# Reading a nanobody's interface with a CDGSH iron-sulfur domain

A cysteine, set in a loop between a phenylalanine and an aspartate, is the most distinctive residue of this site on a bacterial CDGSH iron-sulfur domain-containing protein. Arginine-bearing strands and a short helix lie nearby. The binder is a nanobody, numbered sequentially along its chain. All structures and effects on binding are computed by a model, not measured.

Target: MPTTRITVQNNGSLRVEGDFEIADAEGRVFGLAGRTRVTLCRCGQSKDKPFCDSAHKTCGFDSVVIARDLPPPAPKPAPPVASPPVAPPTA

Starting nanobody: DVQLVESGGGVVQPGGSLRLSCVASGYTDSDLSMGWYRQAPGKEREKVAHIGSYGGIDYADSAKGRFTISRDESKNTVYLQMNSLRPEDTAAYYCRAFDLDYEKEYWGQGTLVTVSS

Predicted complex (target, then binder):
């Protein structure tokens, strides 16, 4: 059971429910005033991004989403060797 | 369901002021965004001001600098302070609320504002 659920609303926002944080690009966390539920902009037209302000209703936002399996992620390249070898102990 | 009741409309001279109120009643534990729209005779309804559940405020260009939207601590009442009124502000003013959780839109019955000499 997930601790956080994000529901994509048809023609509307992302509803986030559960135990979560929202942080800005510098890692500072928004105060949620005790909310366990917020709605986030998906239409790009909110004047209070990242939060929904109902702009999707007035801008004619049209997006219906049906859940599907995502393809596997791309394979990652092997990381480079970053450290010099530790010298073996010498007598 | 949520019901919206506007008040505060009336007749005022150009340059005057009015304060509109919109009281939301009915049960919801959802975040509501609220705002004011207006419709003059023969014109389309247009946004005037909006205040979101999360604190964002937006004004139409025609309202900036003259109108102020605010919301009481209970979040059940929203106000529109209208200063420096002009004859072109004459319209029916409607309160709109949007339930962000259930995607439901609510409109009030409107309150008439007339700006004339």
């Amino acid at each position: 059971m997930p601790t956080t659920r994000i529901t994509v609303q048809n023609n509307g926002s992302l509803r986030v429910e559960g135990d979560f944080e929202i942080a800005d690009a510098e890692g500072r966390v928004f105060g949620l005033a005790g909310r366990t539920r917020v709605t986030l902009c998906r239409c790009g037209q909110s004047k209070d991004k990242p939060f929904c302000d109902s702009a999707h209703k007035t801008c004619g936002f049209d997006s219906v989403v049906i859940a599907r399996d995502l393809p596997p992620p791309a394979p990652k390249p092997a990381p480079p060797v970053a450290s010099p070898p530790v010298a073996p102990p010498t007598a | 369901d949520v019901q919206l009741v506007e008040s505060g409309g009336g007749v005022v001279q150009p340059g005057g002021s009015l304060r509109l109120s919109c009281v939301a009643s009915g049960y919801t534990d959802s975040d509501l965004s609220m705002g004011w729209y207006r419709q003059a005779p023969g014109k389309e309804r247009e946004k005037v001001a909006h205040i979101g559940s999360y604190g964002g405020i937006d004004y139409a260009d025609s309202a900036k600098g003259r109108f102020t939207i605010s919301r009481d601590e209970s979040k059940n009442t929203v106000y529109l302070q209208m200063n420096s009124l002009r004859p072109e502000d004459t319209a029916a003013y409607y309160c709109r609320a949007f339930d962000l959780d259930y995607e439901k839109e609510y409109w009030g019955q409107g309150t008439l504002v007339t700006v004339s000499s």

Each variant carries one nanobody mutation and is compared with the working design, the best so far.

## 1. What does D to F at position 58 do?

D58, in CDR2, rests against the target's K47.

Result: A predicted loss, and the mutation is dropped. The model cannot place this variant reliably, so no contacts are available to explain why.

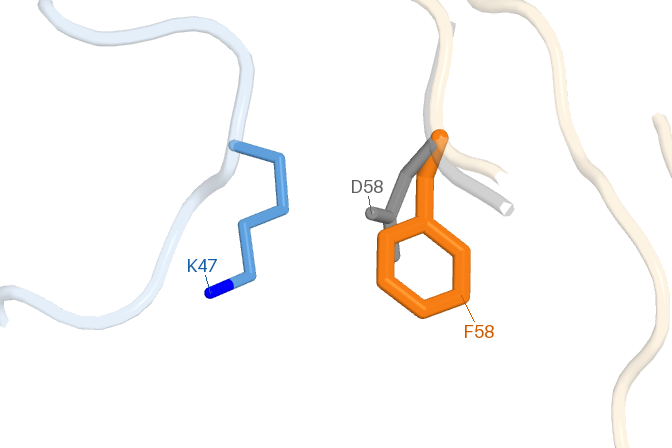
D to F at position 58 beside K47, with the old side chain gray, the new one orange and target residues blue. These views use one predicted model apiece and draw its polar contacts as dashes; the text follows the consensus of the predictions, so the two can differ.

## 2. How does G to L at position 55 fare?

G55, in CDR2, only grazes the target's D48.

Result: Predicted binding is essentially unchanged, so glycine stays. Leucine also just brushes D48, and although neighboring contacts rearrange, it seems to find little surface to cover.

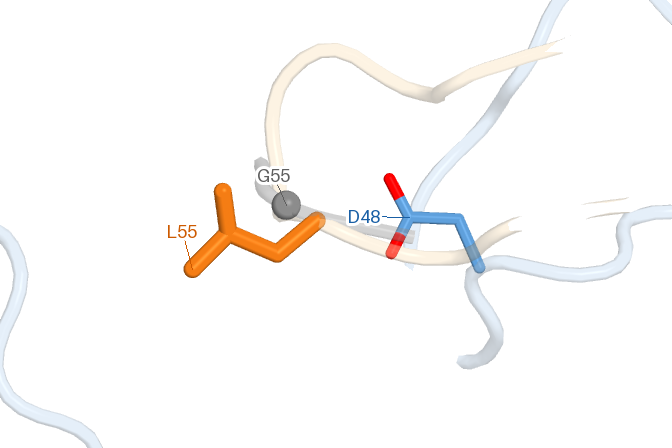
G to L at position 55, with target D48.

## 3. What follows from E to Y at position 103?

E103, in CDR3, hydrogen-bonds to the target's Q9 and H56 and lies against Q9.

Result: The variant is predicted to bind more weakly and is set aside. Its placement is uncertain, but a bulky neutral ring may be a poor substitute for an acid among these polar partners.

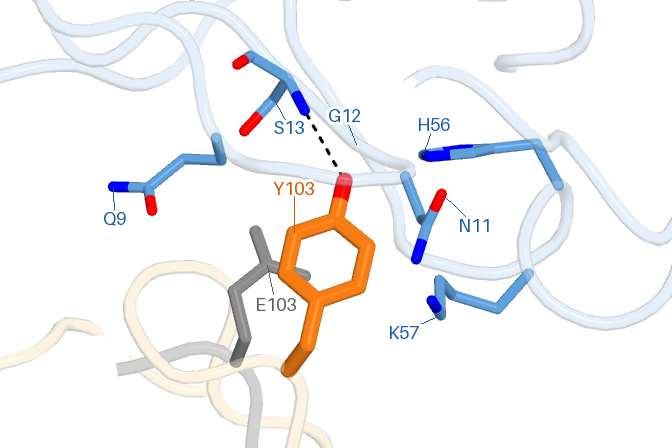
E to Y at position 103, with target residues including Q9 and H56.

## 4. What about F to L at position 98?

F98, in CDR3, lies across the target's S54, H56 and K57.

Result: Phenylalanine stays, as leucine brings a predicted loss and no dependable binding geometry. Leucine perhaps gives up the ring's broad contact without offering a polar interaction in exchange.

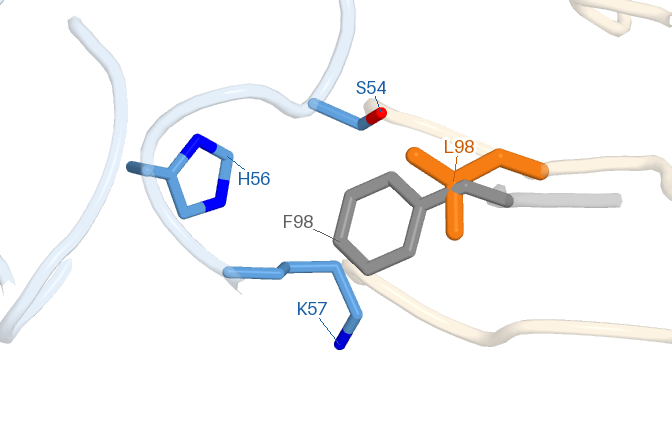
F to L at position 98, with target S54, H56 and K57.

## 5. What happens with S to A at position 53?

The nanobody's S53, in CDR2, hydrogen-bonds through its backbone to the target's R35.

Result: A predicted gain makes this the working design. The backbones of A53 and Y54 now bond to target D48, while Y54 leaves target V38 and T39 and L100 meets target D53. Removing the hydroxyl may let CDR2 settle toward the D48 loop.

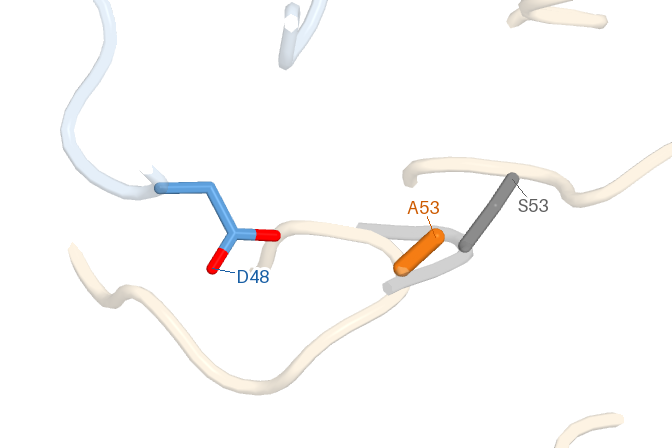
S to A at position 53, with target D48.

## 6. How does Y to R at position 102 compare?

Y102, in CDR3, makes only glancing contact with the target's R15 and R37.

Result: This variant is predicted to bind more tightly and is carried forward. R102 has no lasting partner, but new hydrogen bonds join nanobody S33 to target S54 and nanobody E103 to the backbone of target S13. The benefit is probably indirect.

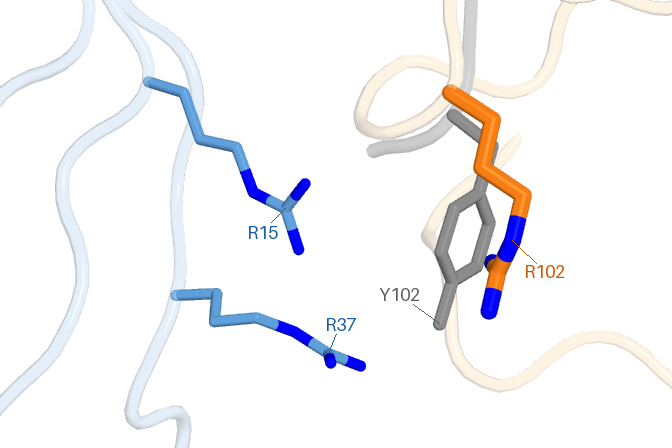
Y to R at position 102, with target R15 and R37.

## 7. What does D to E at position 31 do?

D31, in CDR1, forms a salt bridge with the target's R35.

Result: The longer acid gives a predicted loss and is not kept. The bridge survives, but nanobody S33 lets go of target D53 and S54 while Y54 returns to target V38 and T39. The extra methylene may shift how the nanobody sits.

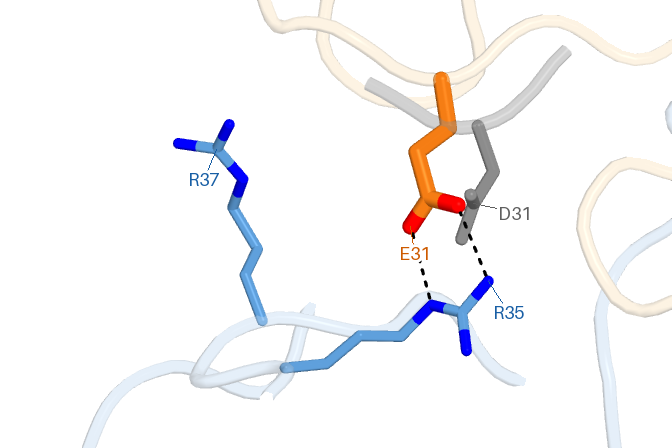
D to E at position 31, with target R35 and R37.

## 8. What follows from D to W at position 101?

D101, in CDR3, makes a salt bridge with the target's R37.

Result: The predicted gain is large, and W101 joins the working design. It spreads over target R15, V16, E17, R37, V38 and T39, while nanobody S30 gains a hydrogen bond to R37. Covering these strands with a flat ring, which suits arginine side chains, likely outweighs an exposed charge pair.

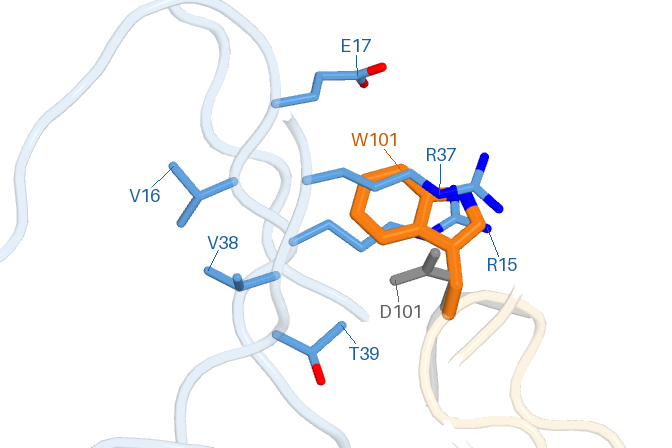
D to W at position 101, with target R15, V16, E17, R37, V38 and T39.

## 9. How does S to H at position 33 fare?

S33, in CDR1, sits against the target's D53 and hydrogen-bonds to its backbone and to S54.

Result: Histidine is predicted to bind far more weakly, so serine remains. H33 holds D53 but not S54, and CDR2 loses hydrogen bonds to target D48 and D53. The ring probably crowds a close fit.

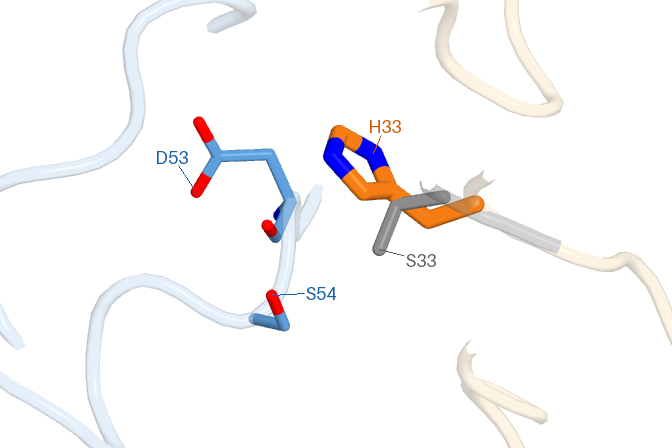
S to H at position 33, with target D53 and S54.

## 10. What about L to D at position 100?

L100, in CDR3, nestles against the target's C52 and D53.

Result: A large predicted loss rules this variant out. D100 touches target T39 instead, and nanobody S33 loses target D53 and S54. Forfeiting nonpolar contact while bringing a negative charge near D53 is a plausible cause.

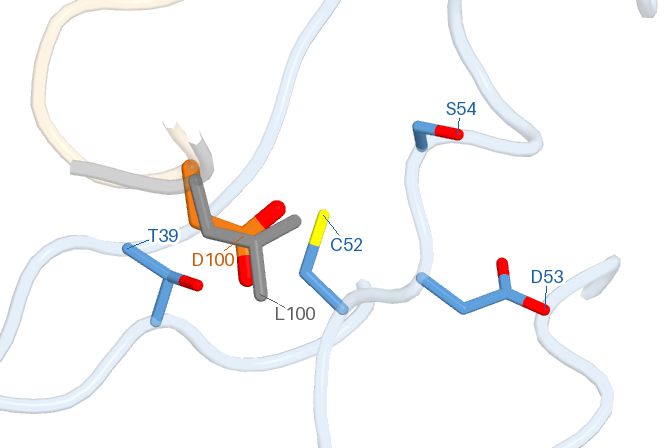
L to D at position 100, with target T39, C52, D53 and S54.

## 11. What happens with E to D at position 103?

E103 now touches the target's Q9 and hydrogen-bonds to S13 and H56.

Result: The prediction hardly moves, and glutamate is retained. D103 keeps the H56 bond and trades Q9 and S13 for a salt bridge with target K57, apparently an even exchange.

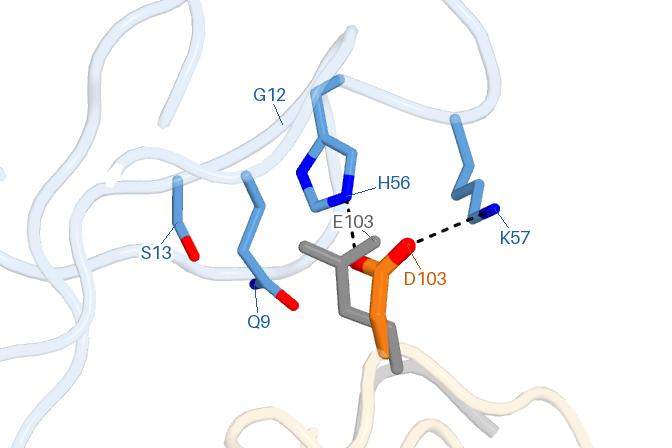
E to D at position 103, with target residues including Q9, S13, H56 and K57.

## 12. How does F to D at position 98 compare?

F98 still covers the target's S54, H56 and K57.

Result: Predicted binding holds level, and F98 stays. D98 hydrogen-bonds to S54 and forms a salt bridge with K57, as does nanobody E105, though nanobody R96 loses S54. Polar pairing seems to compensate for the ring.

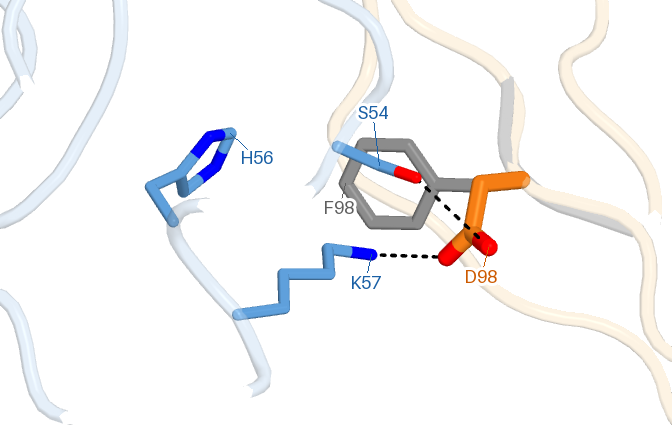
F to D at position 98, with target S54, H56 and K57.

## 13. What does E to S at position 105 do?

E105, in CDR3, has no persistent contact with the target.

Result: There is no appreciable predicted change, and the mutation is not adopted. Serine finds no partner either, suggesting that this position contributes little here.

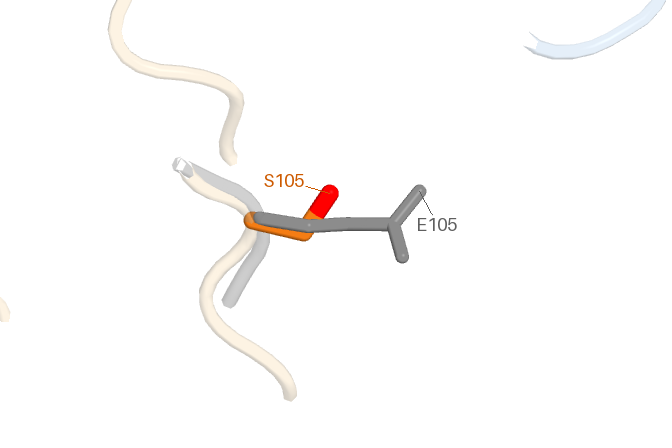
E to S at position 105, with no target residue near enough to draw.

## 14. What follows from D to Y at position 58?

D58 continues to lean on the target's K47.

Result: The two are predicted to bind about equally, so aspartate remains. Tyrosine also rests on K47, showing that a ring can fit. The earlier loss with phenylalanine could reflect its missing hydroxyl or the different working design then.

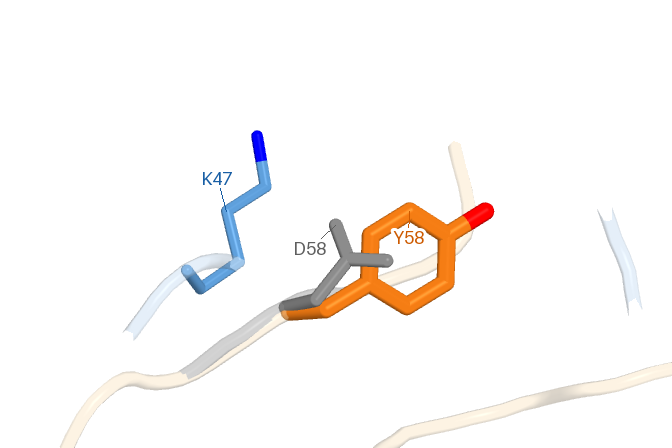
D to Y at position 58, with target K47.

## 15. How does L to Q at position 100 fare?

L100 supplies nonpolar contact with the target's C52 and D53.

Result: Glutamine is predicted to bind more weakly and is discarded. It hydrogen-bonds to the C52 backbone, but nanobody S33 loses target D53 and S30 loses target R37. The new bond apparently cannot replace leucine's fit.

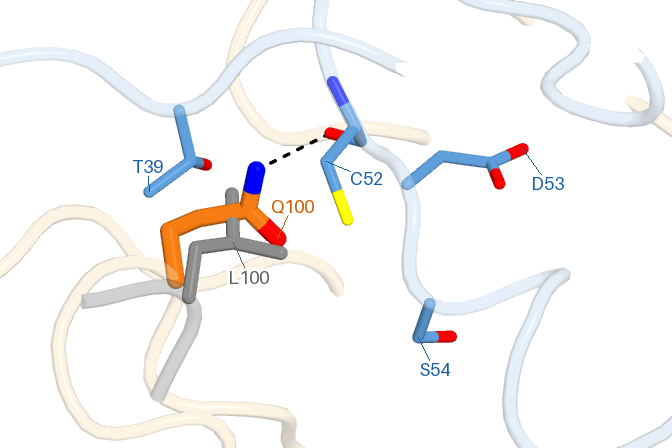
L to Q at position 100, with target T39, C52, D53 and S54.

## 16. What about Y to F at position 54?

Y54, in CDR2, lies against the target's D48 and F51, its backbone bonded to D48.

Result: The predicted effect is neutral, and tyrosine stays. F54 preserves these contacts and adds target R35, while nanobody E103 loses its bond to target S13. The hydroxyl appears dispensable.

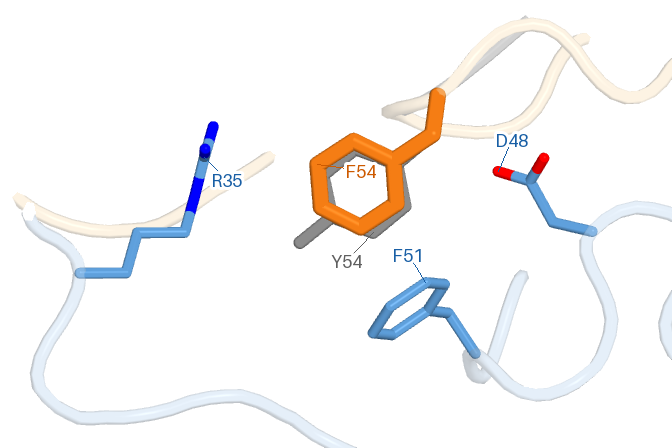
Y to F at position 54, with target R35, D48 and F51.

## 17. What happens with L to V at position 100?

L100 again starts in contact with the target's C52 and D53.

Result: Valine brings a predicted loss and is not kept. Its backbone bonds to target T39, but the leucine's contacts vanish, as does the bond from nanobody S33 to target S54. Though nonpolar, valine is probably too short.

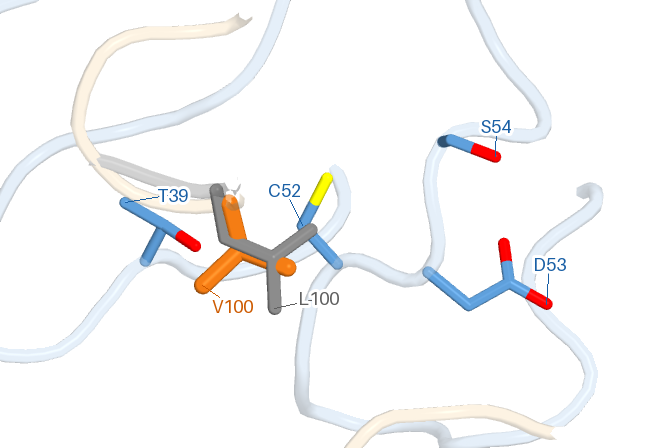
L to V at position 100, with target T39, C52, D53 and S54.

## What does this target want from a binder?

The best design is variant 8, combining S to A at position 53, Y to R at position 102 and D to W at position 101. It is predicted to bind far more tightly than the starting nanobody.

Final nanobody: DVQLVESGGGVVQPGGSLRLSCVASGYTDSDLSMGWYRQAPGKEREKVAHIGAYGGIDYADSAKGRFTISRDESKNTVYLQMNSLRPEDTAAYYCRAFDLWREKEYWGQGTLVTVSS

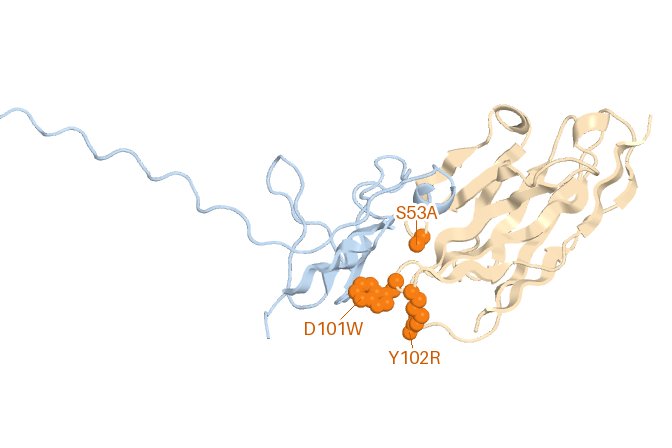
The final complex, with the target pale blue, the nanobody pale orange and side chains that differ from the start as orange spheres.

The predictions favor a broad aromatic side chain at nanobody position 101, covering the target strands around R15 and R37, and leucine at 100, reaching target C52 and D53. They favor a small serine at 33 beside target D53 and S54, a short acid at 31 for target R35, and alanine at 53, with the CDR2 backbone meeting target D48. Arginine at 102 seems to help indirectly.

There is more latitude elsewhere in the nanobody: phenylalanine or aspartate at 98, either acid at 103, and tyrosine or phenylalanine at 54. The predictions argue most strongly against histidine at 33 and aspartate at 100. They also disfavor glutamine or valine at 100 and glutamate at 31, along with phenylalanine at 58, leucine at 98 and tyrosine at 103, which were tried only in the starting design.